# Mutating an antibody Fv against ribosomal protein bS16

A phenylalanine on a helix of the target, bacterial small ribosomal subunit protein bS16, was the residue around which the starting antibody's light chain gathered. Everything said here about binding, structures and outcomes alike, came from computational prediction rather than measurement.

Target sequence: MVKLRLKRMGVINKPFYRIVAVDSRKKRDGKYIESLGYYDPKTEPLTCKIDIEKAINWLKVGAQPSATVRSLFKKAGVLEKWHNLRFEKKDIETDPETKPSKGVDNERTD

Starting design: VH: QVQLVQSGAEVKKPGASVKVSCKAFGYTLTGNNIHWVRQAPGQGLEWVGWIYPYLGFTNYAQKFQGRVTMTRDTSISTAYMELSRLRSDDTAVYYCARKDPLRSFFDIWGQGTMVTVSS VL: DIQMTQSPSSVSASVGDRVTIACRASESIEYDLNWYQQRPGKAPQLLIYAAKYLASGVPSRFSGSGSGTDFTLTINSLQPEDFATYYCQQSYNGEWTFGGGTKLEIK

Modelled complex:
Amino acid sequence: MVKLRLKRMGVINKPFYRIVAVDSRKKRDGKYIESLGYYDPKTEPLTCKIDIEKAINWLKVGAQPSATVRSLFKKAGVLEKWHNLRFEKKDIETDPETKPSKGVDNERTD
Amino acid sequence: QVQLVQSGAEVKKPGASVKVSCKAFGYTLTGNNIHWVRQAPGQGLEWVGWIYPYLGFTNYAQKFQGRVTMTRDTSISTAYMELSRLRSDDTAVYYCARKDPLRSFFDIWGQGTMVTVSS
Amino acid sequence: DIQMTQSPSSVSASVGDRVTIACRASESIEYDLNWYQQRPGKAPQLLIYAAKYLASGVPSRFSGSGSGTDFTLTINSLQPEDFATYYCQQSYNGEWTFGGGTKLEIK
Repeated sequence: MVKLRLKRMGVINKPFYRIVAVDSRKKRDGKYIESLGYYDPKTEPLTCKIDIEKAINWLKVGAQPSATVRSLFKKAGVLEKWHNLRFEKKDIETDPETKPSKGVDNERTD
Repeated sequence: QVQLVQSGAEVKKPGASVKVSCKAFGYTLTGNNIHWVRQAPGQGLEWVGWIYPYLGFTNYAQKFQGRVTMTRDTSISTAYMELSRLRSDDTAVYYCARKDPLRSFFDIWGQGTMVTVSS
Repeated sequence: DIQMTQSPSSVSASVGDRVTIACRASESIEYDLNWYQQRPGKAPQLLIYAAKYLASGVPSRFSGSGSGTDFTLTINSLQPEDFATYYCQQSYNGEWTFGGGTKLEIK
């Protein structure tokens, strides 16, 4: 299973986090598959840089964000974009193109 | 045309393993997760798990953890499900199904593979 | 795990009837609910995704509604080819689960 988690990064006095995709079955050596951005919890407003395209691509695969990463995704607009890609925008674009060649309703063709 | 074609029916004894194949035609087996779903005779559908063929990541239903292994060979566009330590209640039709690239549903189903476990 | 409960488990109805099938999730799944139709001896086929959108080629007599925990599949003006078993399925979490199914029988 792939999880999206925070990995603590930093210099001695200023910890900050990388947002990373990891294989949960290989946690022992701390390696990660890919960085999605970074997060500094000490700033106001909160400093968070997320590569939205990478985040969406991992969500498509079924990667599971931790509670904190999910909260960051919400604040950064990732969850709203993911929702729109799945539920609203695609329905509109799909229906017109799947039916234009027929022109006549109710005729059965295989 | 896009389709998934599964291997033929299998008869196994309790304690054996079975490996079912699912070959993709008409698209590249990389970016779409392949799910496995089973159905015991006269029963409902039961989700087994998925594989992401591009990188080989898997997620299994808790019920099957430790008994199921999903693999793929992208060079021949084929996904596999192996179920070990078979018992009679594993008798079912096993389907592979492709997840839509963006939406969370199965857009293409294989024809099913009957696996019968009997002594 | 998210439990999916369908009701009724079977329905007897006549051609032309309106049939309603319910599906309840044990916790909120937002709109991540799909409906499948399975005819005897066949693989399931997608009818409805995201609770309410018809899959390509599905007749308009099928409709879906609901969000959160309570969902409904409705068939208006039942046809002989609608004689099948119907499954709801959630895709909200990492473990995708099906309801127990509803067998629709023609009187």

HC and LC mark the binder's heavy and light chains, and residues without either label belong to the target. Numbering is sequential along each chain.

At the start, LC Tyr31, LC Asp32, LC Ala50 and LC Tyr53 surrounded Phe87. HC CDR2 covered Val61 and a largely hydrophobic patch around Trp58, while HC CDR3 reached Lys60 and Lys90.

## Mutant 1: arginine in place of LC Tyr53

Arginine in place of LC Tyr53 ranked lower than the starting design. This CDR2 tyrosine had rested against Phe87 and hydrogen-bonded to its backbone. The mutant had no reliable pose, so the lost aromatic packing was only a plausible cause.

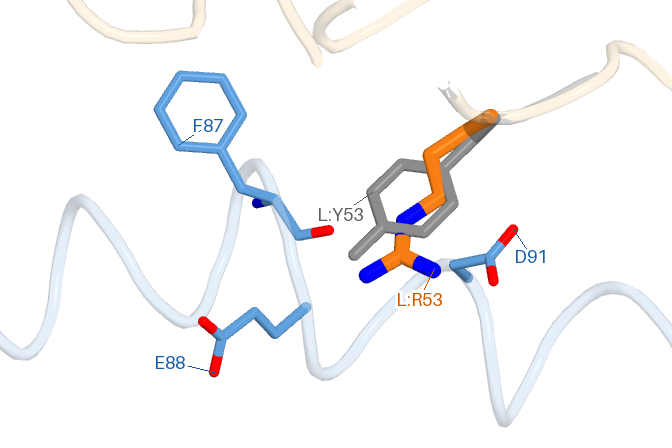
Arginine (orange) in place of LC Tyr53 (gray), with target Phe87, Glu88 and Asp91 (blue). Each close-up shows one of several predicted models, with close polar atoms joined by dashes; the text follows the consensus of the predictions, so the two can differ.

## Mutant 2: aspartate in place of LC Tyr31, tryptophan in place of LC Tyr92

This pair ranked far lower than the start. LC Tyr31 had leaned on Phe87, whereas LC Tyr92, in CDR3, had no steady contact. The new pose was uncertain. Either a charge beside the phenyl ring or extra bulk in CDR3 could have been responsible.

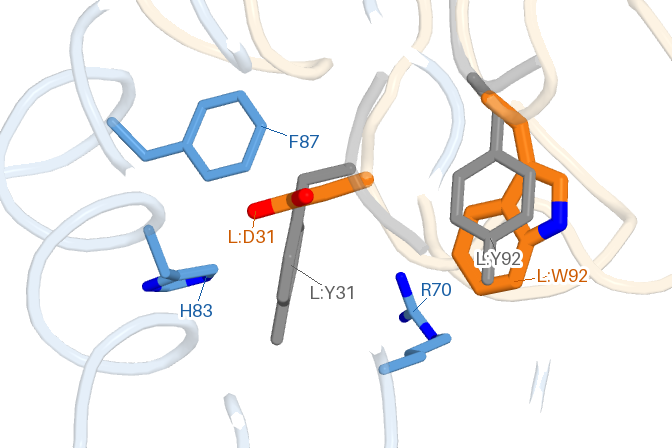
Aspartate in place of LC Tyr31 and tryptophan in place of LC Tyr92, with Arg70, His83 and Phe87.

## Mutant 3: leucine in place of HC Tyr52, glutamine in place of HC Asp100

With these mutations the design ranked far lower and could not be placed with confidence. HC Tyr52 had covered Val61, and HC Asp100 had formed a salt bridge with Lys90. Leucine lacks the flat ring and glutamine the charge, but their effects could not be separated.

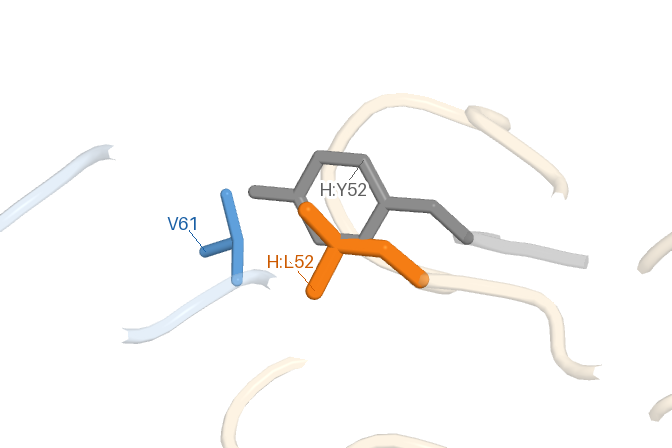
Leucine in place of HC Tyr52, with Val61.

## Mutant 4: methionine in place of HC Leu55, threonine in place of LC Tyr31

The mutant ranked lower than the start, with no dependable pose. HC Leu55 had only grazed Trp58, while LC Tyr31 had packed against Phe87. Short, polar threonine may have covered that ring poorly, though methionine could also have contributed.

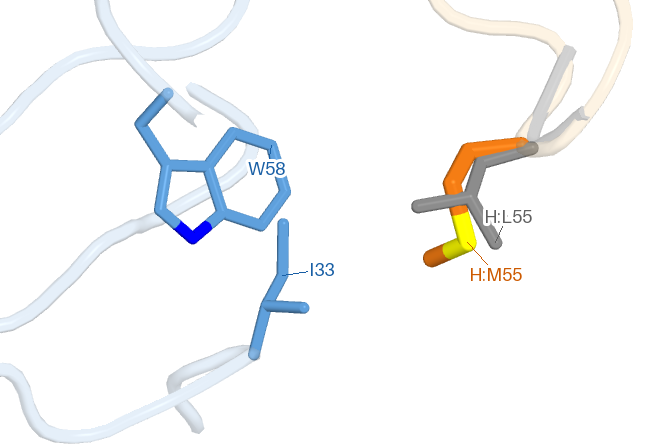
Methionine in place of HC Leu55, with Ile33 and Trp58.

## Mutant 5: histidine in place of HC Arg103, arginine in place of LC Tyr53

A far lower ranking followed, and the pose was again unresolved. HC Arg103 had lain against Lys90, and LC Tyr53 against Phe87. Because the LC mutation alone had cost less, the shorter histidine probably added to the loss.

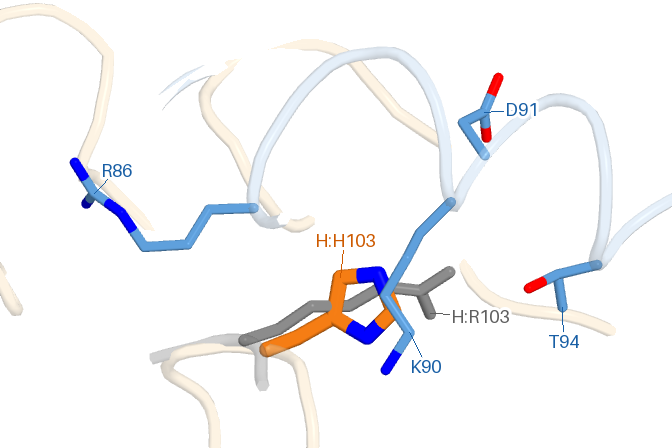
Histidine in place of HC Arg103, with Arg86, Lys90 and Asp91.

## Mutant 6: leucine in place of HC Phe57

Leucine in place of HC Phe57 ranked far higher and became the best design so far. Like phenylalanine, it nestled against Val2, Asp23, Ile33 and Trp58. The binder shifted, bringing HC Tyr60 onto Arg25 and separating HC Asp100 and HC Arg103 from Lys90. A smaller, branched hydrophobic side chain apparently seated CDR2 better on this patch, even at the price of a salt bridge.

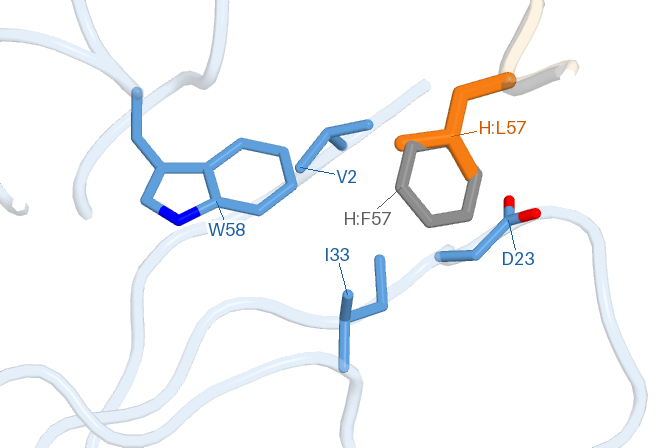
Leucine in place of HC Phe57, with Val2, Asp23, Ile33 and Trp58.

## Mutant 7: alanine in place of HC Phe105, proline in place of LC Gly94

Added to mutant 6, these mutations ranked far lower. HC Phe105 had made no lasting target contact, LC Gly94 had merely brushed Gln64, and no trustworthy pose emerged, so contacts explained little. Removing a supporting ring or stiffening the backbone may have distorted the CDR3 loops.

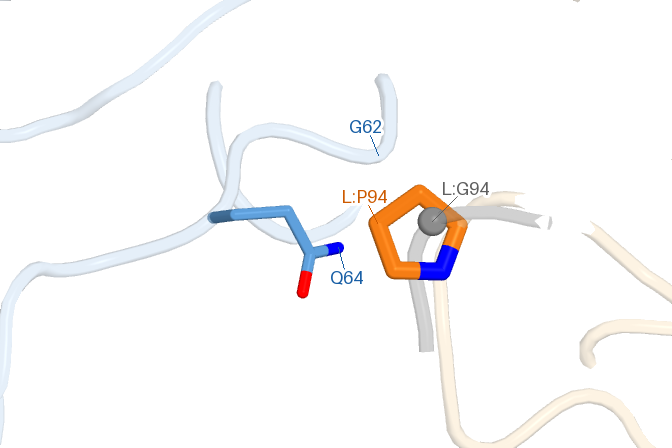
Proline in place of LC Gly94, with Gly62 and Gln64.

## Mutant 8: arginine in place of HC Tyr52, valine in place of HC Leu55

This CDR2 pair ranked far lower than mutant 6, where HC Tyr52 had packed against Val61 and HC Leu55 against Trp58. The new contacts were uncertain. A charge at one hydrophobic contact and a shorter reach at the other were both plausible liabilities.

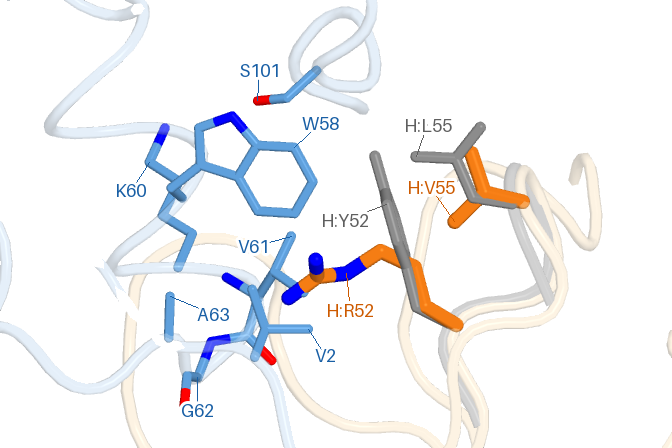
Arginine in place of HC Tyr52 and valine in place of HC Leu55, with Trp58, Lys60 and Val61.

## Mutant 9: leucine in place of HC Trp50, histidine in place of HC Tyr54

The design ranked far lower and had no clear placement. HC Trp50 had spread over Val61 and Gly62, and HC Tyr54 had met Lys102. Leucine perhaps could not replace the broad indole face, although histidine's share remained unknown.

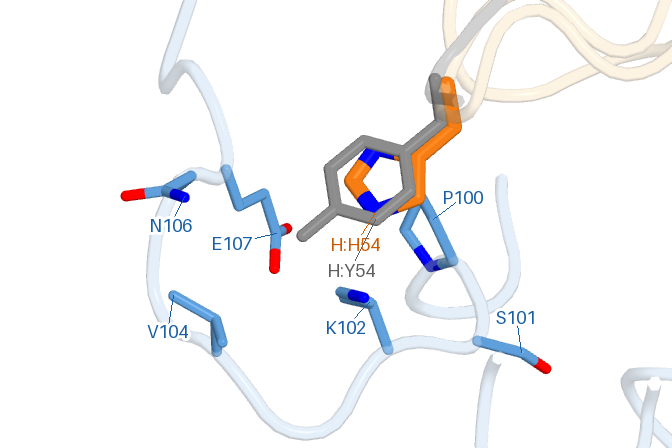
Histidine in place of HC Tyr54, with Ser101, Lys102 and Val104.

## Mutant 10: tyrosine in place of both HC Leu57 and LC Gly94

The double tyrosine mutant ranked lower than mutant 6. HC Tyr57 kept leucine's partners, and LC Tyr94 packed against Gln64 and hydrogen-bonded to Arg70. In the shifted pose, HC CDR3 gained contacts, including the Lys90 salt bridge, while HC Leu102 left Leu85. The added contacts did not account for the drop. A poorer fit for a ring at HC position 57 would agree with mutant 6, but was not isolated here.

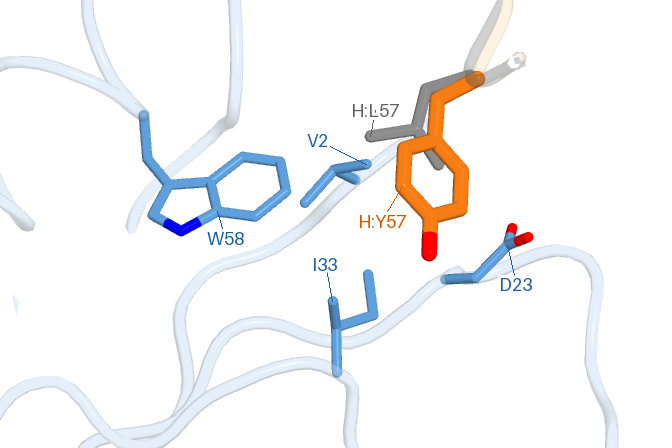
Tyrosine in place of HC Leu57, with Val2, Asp23, Ile33 and Trp58.

## Mutant 11: methionine in place of HC Pro101, lysine in place of HC Ser104

Together these CDR3 mutations ranked higher, and both joined HC Leu57 in the best design so far. Proline had only skimmed Lys60 and Pro96, whereas methionine settled against Lys60 and Val61. Serine had lacked a steady partner, but lysine lay against Trp82, despite the like charge of nearby Arg86. The pose moved, and HC Leu102 gained Arg86. Longer side chains probably filled the interface better, though neither mutation could be credited alone.

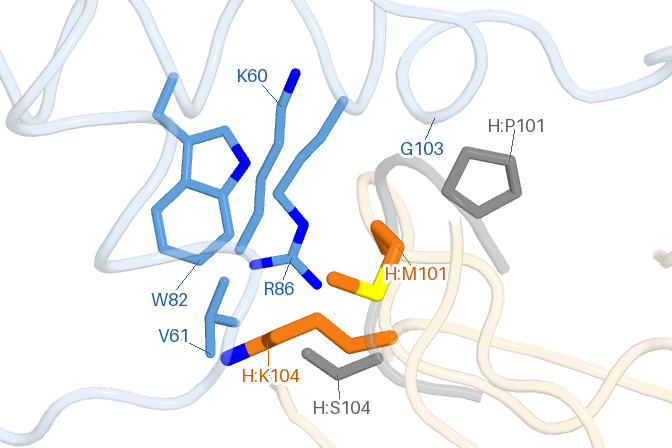
Methionine in place of HC Pro101 and lysine in place of HC Ser104, with Lys60, Val61, Trp82 and Arg86.

## Mutant 12: tyrosine in place of HC Arg103, proline in place of LC Gly94

Against mutant 11, this pair ranked far lower. Tyrosine packed against Arg86 and proline against Gln64, where their predecessors had made only glancing contact, and a shift brought LC Tyr53 onto Lys90. These gains left the fall unexplained. Backbone restriction by proline, shared with mutant 7, was a possible cause.

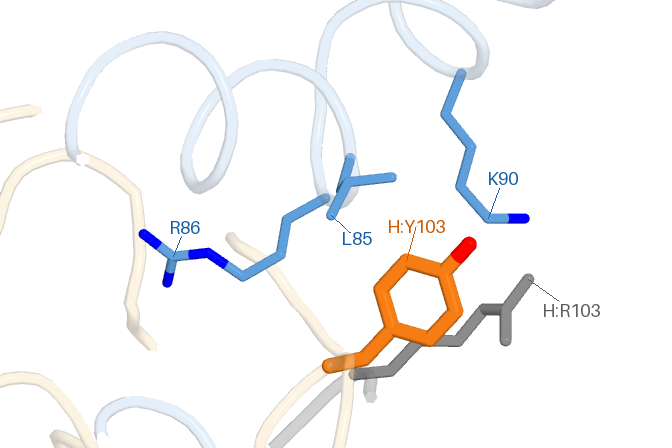
Tyrosine in place of HC Arg103, with Leu85, Arg86 and Lys90.

## Mutant 13: tyrosine in place of HC Arg103, arginine in place of LC Tyr53

This combination ranked about level with mutant 11 and was not kept. HC Tyr103 again met Arg86, and LC position 53 traded packing against Phe87 for a hydrogen bond to the Arg86 backbone. As the pose shifted, HC Lys99 gained a hydrogen bond to the Val61 backbone. Tolerance of HC Tyr103 here strengthened the suspicion against proline in mutant 12.

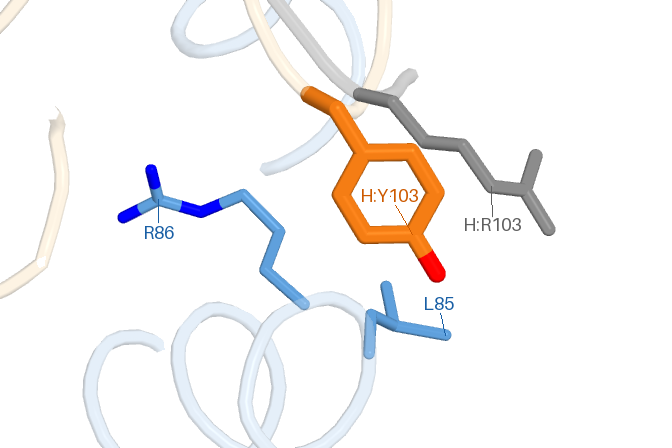
Tyrosine in place of HC Arg103, with Leu85 and Arg86.

## Mutant 14: arginine in place of LC Tyr53

On its own, this mutation left the ranking essentially unchanged, and mutant 11 stayed. Tyrosine had rested on Phe87, while arginine, in a shifted pose, scarcely reached Phe87 and Asp91. The same mutation had hurt the starting design, so the revised HC contacts may have made this position less important.

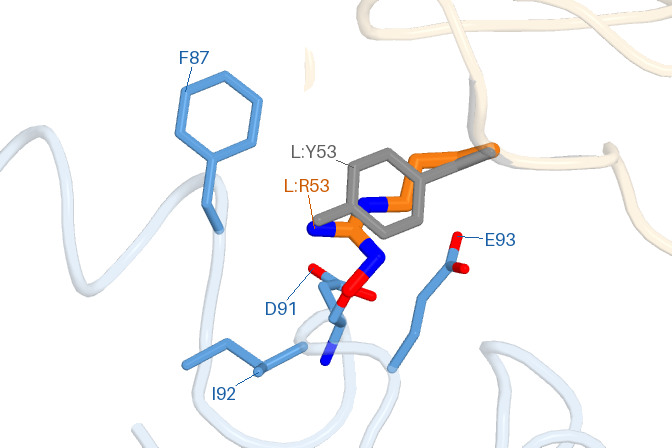
Arginine in place of LC Tyr53, with Phe87, Asp91 and Glu93.

## Mutant 15: alanine in place of HC Lys99

Alanine in place of HC Lys99 ranked lower. The CDR3 lysine had donated a hydrogen bond to the Lys60 backbone, and alanine held no steady contact. The pose moved and the HC Leu102 backbone gained a hydrogen bond to Arg86, which apparently did not compensate for losing lysine's reach and amino group.

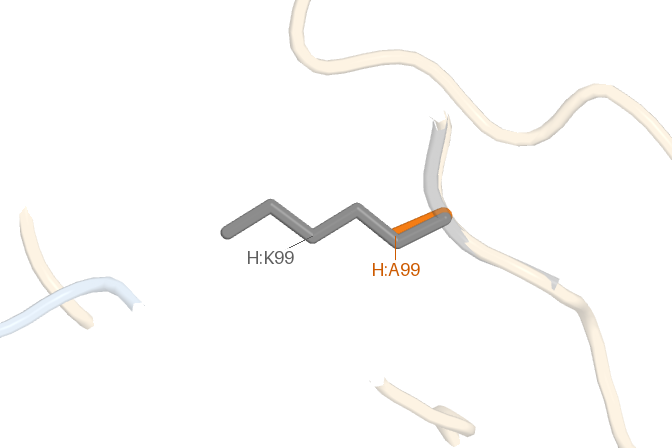
Alanine in place of HC Lys99, with no target residue near enough to be drawn.

## Mutant 16: threonine in place of HC Leu55, leucine in place of LC Tyr92

The pair ranked lower than mutant 11. Threonine lost leucine's contact with Trp58, and HC Leu57 slipped off Ile33 as the binder moved. LC position 92 had no stable target contact before or after. Thinner coverage of the hydrophobic patch seemed the likelier cause, but an indirect LC effect remained possible.

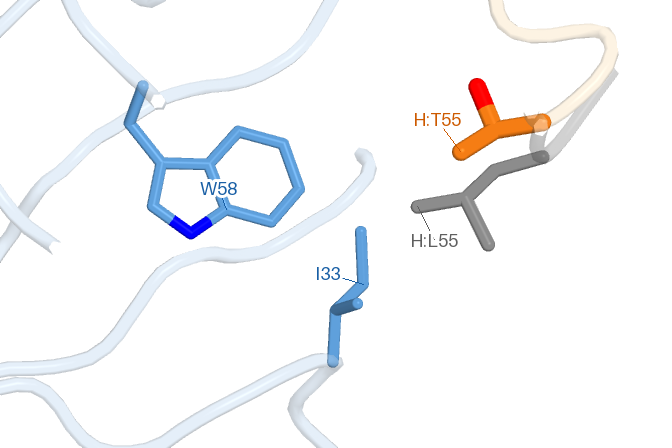
Threonine in place of HC Leu55, with Ile33 and Trp58.

## The final design and what the target wanted

Mutant 11 was the best overall and ranked far higher than the start, with a confidently predicted interface. It carried leucine in place of HC Phe57, methionine in place of HC Pro101 and lysine in place of HC Ser104.

Final design: VH: QVQLVQSGAEVKKPGASVKVSCKAFGYTLTGNNIHWVRQAPGQGLEWVGWIYPYLGLTNYAQKFQGRVTMTRDTSISTAYMELSRLRSDDTAVYYCARKDMLRKFFDIWGQGTMVTVSS VL: DIQMTQSPSSVSASVGDRVTIACRASESIEYDLNWYQQRPGKAPQLLIYAAKYLASGVPSRFSGSGSGTDFTLTINSLQPEDFATYYCQQSYNGEWTFGGGTKLEIK

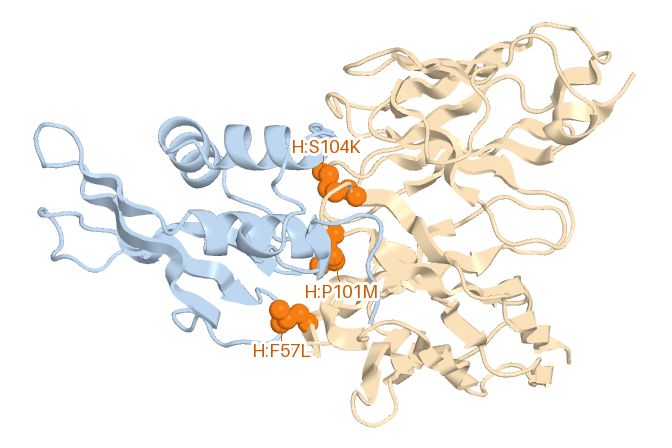
The final complex, with the target pale blue, the binder pale orange and the mutated side chains as orange spheres.

The predictions most clearly favored leucine over an aromatic ring at HC position 57, against Val2, Asp23, Ile33 and Trp58, with HC Leu55 alongside. Aromatic HC Trp50 and HC Tyr52 covered Val61, although neither was mutated alone. Hydrogen bonds to the target backbone came from HC Asn33, HC Thr58 and HC Lys99, where the long donor was preferred to alanine.

In HC CDR3, the predictions favored long side chains with hydrocarbon surface: HC Met101 against Lys60 and Val61, and HC Leu102 and HC Lys104 around Trp82. LC Asp32 supplied a negative charge for Arg86, while LC Ala50 and LC Tyr53 flanked Phe87, the tyrosine being replaceable by arginine in the improved design. A salt bridge to Lys90 was dispensable.

The predictions disfavored combinations that put proline at LC position 94, shortened HC Leu55, or removed the rings over Val61 or at LC Tyr31. Overall, they favored a close fit on the hydrophobic patches over simply adding contacts.